Researcher: The target is R-spondin 2: MPEEVLRDFTENGCRIENCDSCFSKDFCTKCKVGFYLHRGRCFDECPDGFAPLDESMECVEGCEVGHWSEWGTCSRNNRTCGFKWGLETRTRQIVKKPAKDTIPCPTIAESRRCKMAMRHCPGGN

The starting nanobody, numbered sequentially like the target, is: QVQLQESGGGLVQAGGSLRLSCAASERFESIRFVGWFRQAPGREREFLAQITFISDSTYYAESVKDRTTISRDNAKNTVYLEMNNLNADDTGIYFCAALVPDSKSYSDDANYWGQGTQVTVSS

Modeller: However plausible they look, all the structures and binding effects here are computed, not measured.

Researcher: Where does D108V, in CDR3, land relative to the starting template?

Modeller: Below it in the predictions. The aspartate only grazes the target's T10 and S21, and the valine design has no reliable pose. Such faint contacts don't explain the drop.

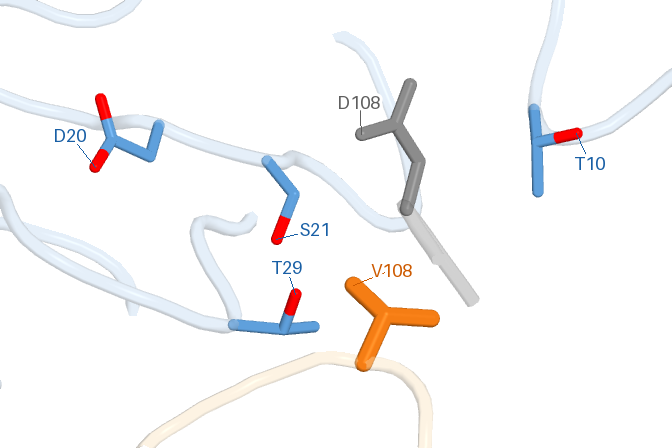
D108V laid onto the earlier pose near target T10, D20, S21 and T29, with the old side chain gray, the new one orange and target residues blue. Each close-up shows one of several predicted models, with close polar atoms joined by dashes; the text follows the consensus of the predictions, so the two can differ.

Researcher: Will the target be bound less tightly after Q50W in CDR2 plus V100Q in CDR3?

Modeller: Yes, far less tightly, as modelled. Q50 rests against the target's F27, while V100 has no lasting contact. No convincing pose emerges afterwards. Tryptophan may crowd F27, but either change could be responsible.

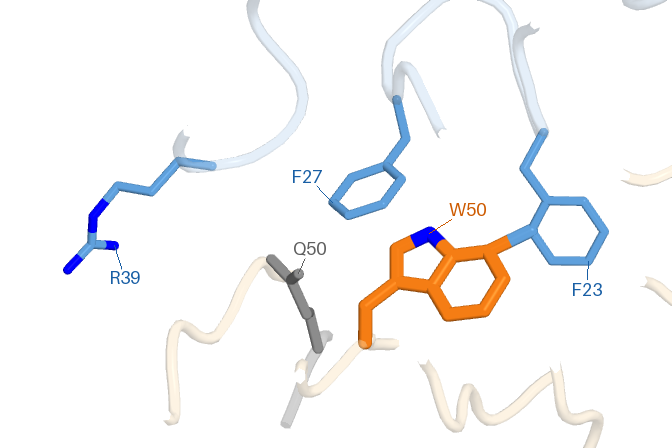
Q50W with target F23, F27 and R39.

Researcher: How's predicted binding affected by R32Y in CDR1?

Modeller: Very negatively. R32 forms a salt bridge with the target's E58, which neutral tyrosine cannot replace. That loss may be why this design finds no dependable pose.

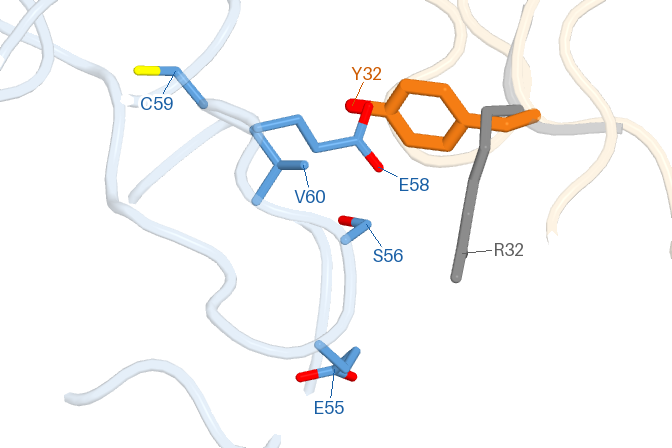
R32Y laid onto the earlier pose near target E55, S56 and E58.

Researcher: Does the P101R design, changed in CDR3, bind more tightly than the template?

Modeller: Yes, more tightly in the model, and it becomes the template. Proline makes no consistent contact, whereas arginine lies against the target's S56. Longer reach or a freer loop backbone could be helping.

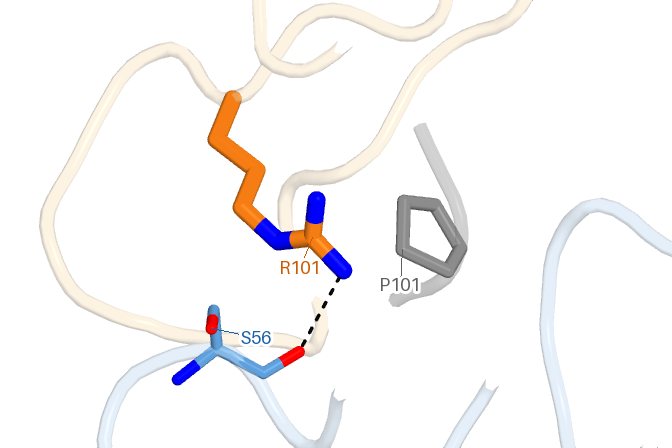
P101R beside target S56, with the old binder laid onto the new pose.

Researcher: On this template, is complex formation favoured or disfavoured by R32Y?

Modeller: Strongly disfavoured, the prediction says, again without a reliable pose. Here R32 only brushes the target's E58, so a lost salt bridge is an incomplete explanation.

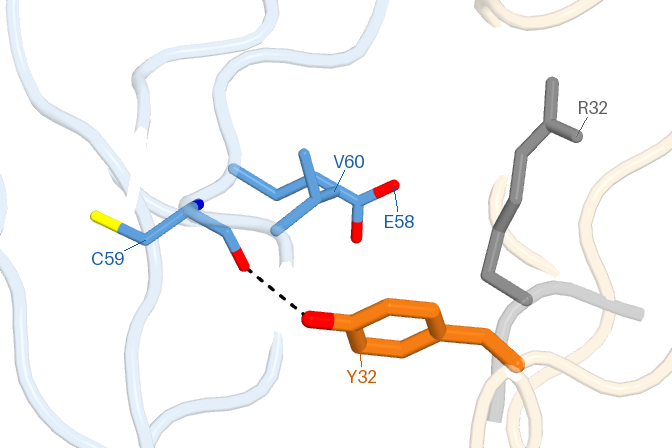
R32Y with target E58, C59 and V60.

Researcher: Where does R101Q land?

Modeller: On par in the predictions, so the template keeps arginine. Packing against the target's S56 gives way to glancing contact with E55 and S56. Positive charge seems dispensable here, and the earlier gain may owe something to removing proline.

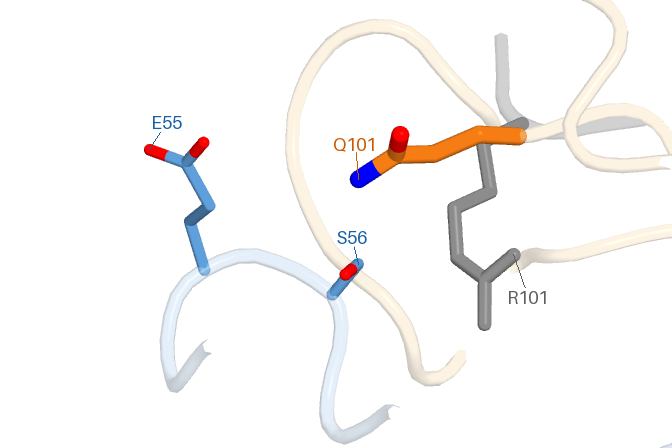
R101Q with target E55 and S56.

Researcher: Does G35N, in CDR1, loosen binding?

Modeller: No, it is predicted to tighten it, and is carried forward. Glycine has no steady contact, but asparagine reaches the target's F23 and F27, plausibly filling a gap. The binder's F33 moves from target F27 to T29, its N111 gains a hydrogen bond to the target's C22 backbone, and its F37 leaves target S24.

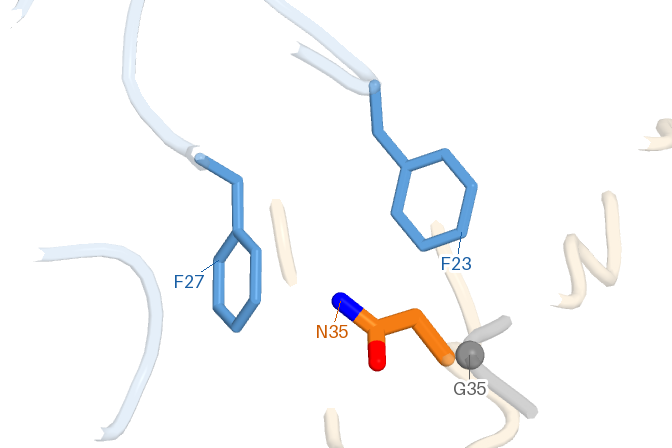
G35N with target F23 and F27.

Researcher: What does I54F, in CDR2, do to binding?

Modeller: The computed effect is negative. Isoleucine sits against the target's V60 and K100. Phenylalanine keeps V60 but trades K100 for L53 and A99, while the binder's N111 loses its hydrogen bond to target S21. The larger ring may nudge the nanobody out of position.

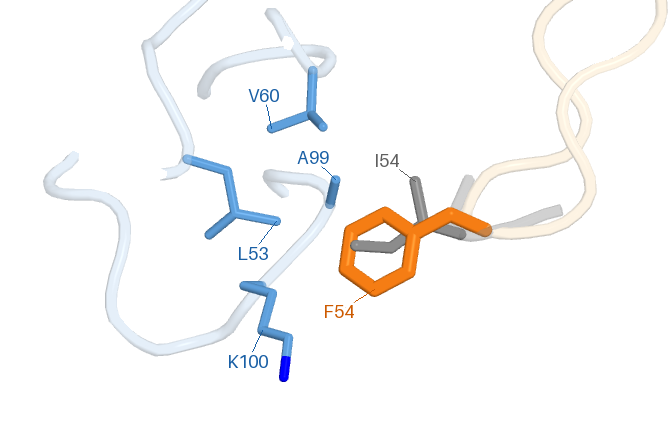
I54F with target L53, V60, A99 and K100.

Researcher: Does N111L, in CDR3, give tighter binding?

Modeller: No, weaker binding is expected. N111 hydrogen-bonds to the target's S21, T29 and C22 backbone, and packs against F23 and T29. Leucine is similar in size but lacks the amide for those bonds, and merely skims T29. The binder's F33 and Q50 also lose packing on target T29 and F27, respectively.

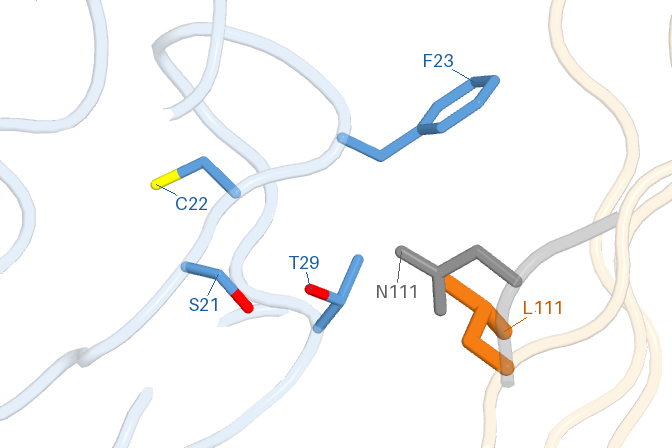
N111L with target S21, C22, F23 and T29.

Researcher: Is the complex favoured by S57H in CDR2 together with R101W?

Modeller: It is heavily disfavoured in the model. S57 hydrogen-bonds to the target's E61, whereas histidine bonds to target R39 and leans on F50. Tryptophan retains arginine's contact with target S56, and the framework picks up target P2 and V5. Losing the E61 bond may matter, but the two changes can't be separated.

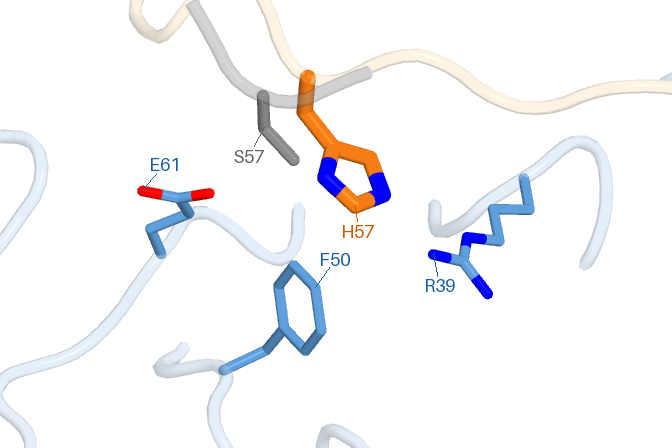
S57H with target R39, F50 and E61.

Researcher: Where does F33W in CDR1, combined with N111D, land?

Modeller: Far below the template in the predictions, with no trustworthy pose. F33 nestles against the target's F23, T29 and L37, where tryptophan may be too big. Aspartate adds charge and removes the hydrogen-bond donor N111 offers around target S21, C22 and T29. Either could do the damage.

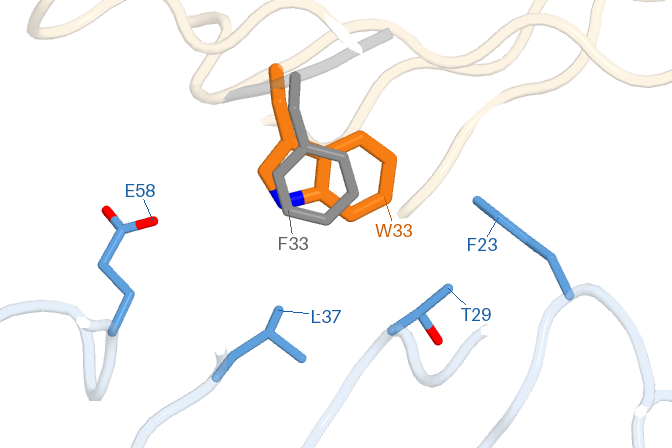
F33W with target F23, T29, L37 and E58.

Researcher: Will binding weaken after Y106F in CDR3?

Modeller: No, it is modelled as about equally tight, and tyrosine stays. Y106 packs against the target's K30 and M57 and hydrogen-bonds to the C31 backbone. Phenylalanine, lacking the hydroxyl, only brushes K30 and E55, so those contacts appear dispensable in this template.

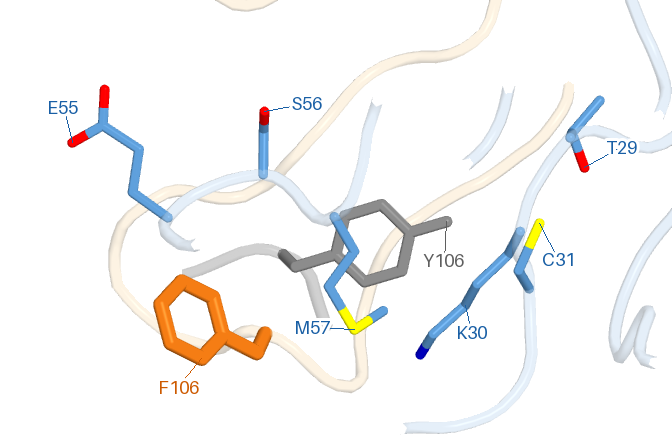
Y106F with target K30, C31, E55 and M57.

Researcher: And how is binding affected by Y106W?

Modeller: It isn't, really, according to the prediction, so the template stands. Tryptophan keeps none of tyrosine's contacts with target K30, C31 and M57, which again suggests little depends on them here.

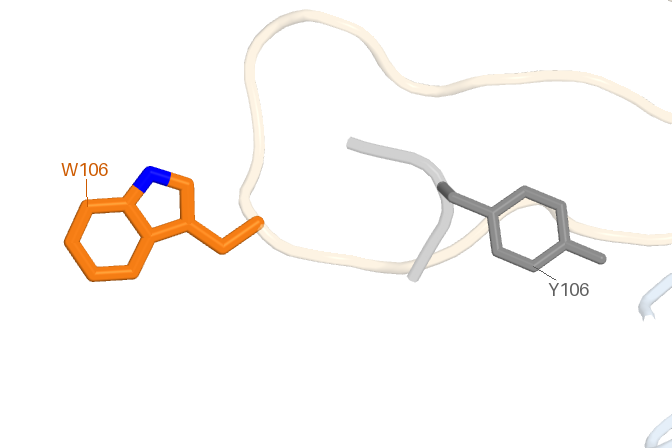
Y106W with the old binder laid onto the new pose and no target residue close enough to draw.

Researcher: Does R32Y with L99F, in CDR3, bind more tightly than the template?

Modeller: Yes, more tightly as computed, and both changes are kept. Position 32 gives up its salt bridge to target E58, still packs against S56, and moves its hydrogen bond from the S56 backbone to that of E55. L99 grazes target F23 and T29, whereas phenylalanine settles against K30, whose long aliphatic stem can suit a ring.

The pose shifts too. The binder's F37 gains target S24 and T29, its F33 exchanges F23 and T29 for E58, and its N35 leaves F23. R32Y alone fares badly on earlier templates, so L99F or G35N may accommodate it, but neither new change can take sole credit.

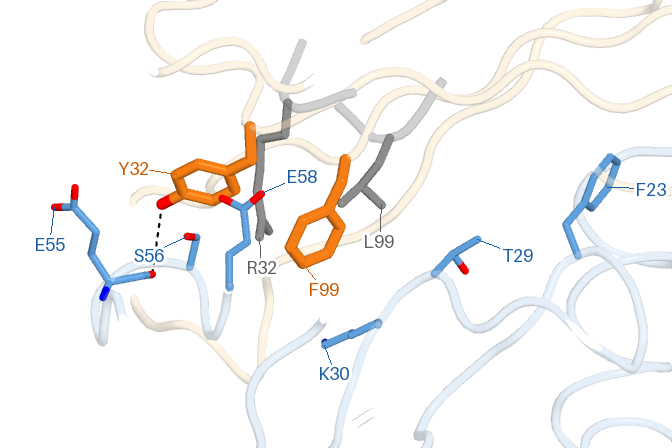
R32Y and L99F with target T29, K30, E55, S56 and E58.

Researcher: Does F33I favour or disfavour the complex?

Modeller: It sharply disfavours it in the model. The ring packs against the target's L37 and E58, which isoleucine scarcely reaches. Despite new packing on target L53 and S56, the binder's Y32 loses its hydrogen bond and F37 leaves target S24 and T29. Hydrophobicity alone seems insufficient without phenylalanine's shape.

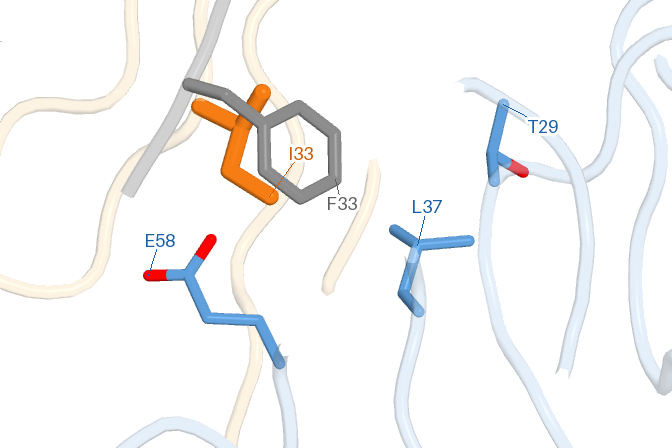
F33I with target T29, L37 and E58.

Researcher: Where does N111T land?

Modeller: Far below the template, as predicted binding goes. Asparagine now hydrogen-bonds to both the side chain and backbone of the target's T29. Threonine is polar but probably too short, and makes no lasting contact. The pose moves, bringing the binder's R45 onto target L6 but costing Y32, F33 and F37 contacts.

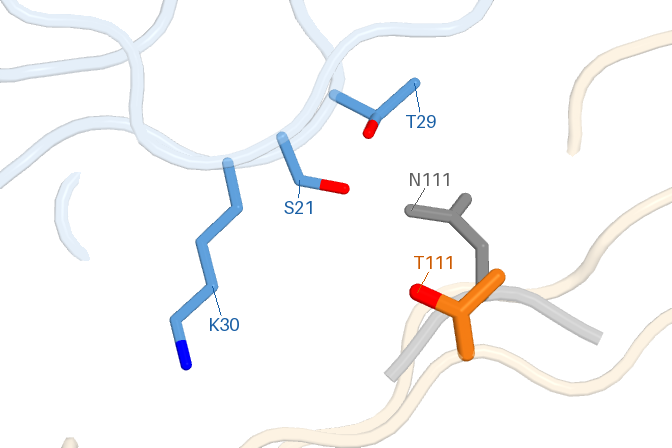
N111T with target S21, T29 and K30.

Researcher: Will the target be held less tightly after K104R in CDR3?

Modeller: No, about equally tightly in the model, and lysine stays. Neither side chain steadily touches the target, and both are positive, so little difference makes sense.

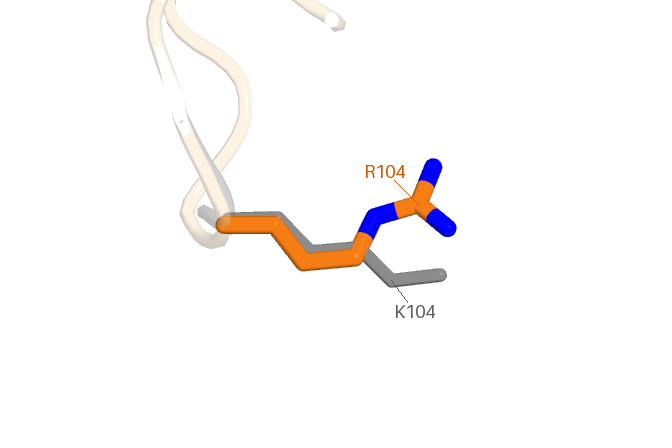
K104R, with no target residue close enough to draw.

Researcher: How is binding affected by F99H?

Modeller: Negatively, in the prediction. Histidine loses phenylalanine's packing against target K30 and only skims T29 and S56. The binder's Y106 loses a backbone hydrogen bond to K30, while its F33 and F37 leave target E58 and T29. A smaller, more polar ring seems a poorer partner for the lysine's stem.

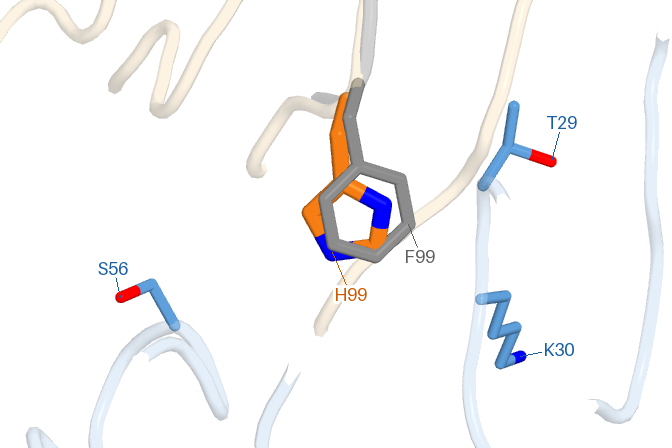
F99H with target T29, K30 and S56.

Researcher: Which design is best overall?

Modeller: The one carrying R32Y, G35N, L99F and P101R. It is predicted to bind far better than the start, with moderate confidence in its interface.

Its sequence is: QVQLQESGGGLVQAGGSLRLSCAASERFESIYFVNWFRQAPGREREFLAQITFISDSTYYAESVKDRTTISRDNAKNTVYLEMNNLNADDTGIYFCAAFVRDSKSYSDDANYWGQGTQVTVSS

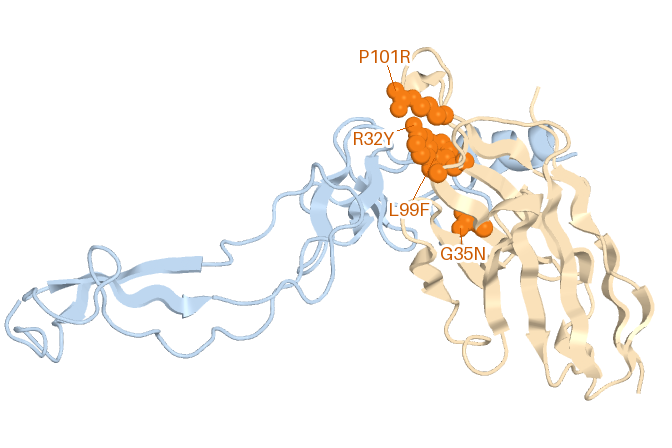
The final complex, with the target pale blue, the binder pale orange and side chains that differ from the start as orange spheres.

Researcher: What does this target want from a binder?

Modeller: The predictions favour aromatic cover for the target's F23 and F27, supplied by the binder's F37, F47, Y59, F95 and W113. Nearby, binder R45 packs against target F9 and F23, and E44 pairs with target K25. Those binder positions go unvaried, so their case rests on contacts alone.

The direct comparisons favour phenylalanine at binder position 33, against target L37 and E58, and at 99, against K30, with asparagine at 111 to hydrogen-bond to T29. They also favour asparagine over glycine at 35, isoleucine over phenylalanine at 54, and arginine or glutamine over proline at 101. Binder S55 and S57 offer hydroxyls to target E61. Position 104 accepts either lysine or arginine, and 106 tolerates other aromatics, though that evidence predates the shifted pose.

The predictions argue against replacing N111, putting isoleucine at 33, histidine at 99 or valine at 108, and adding Y32 on its own, since it is favoured only alongside F99 and N35.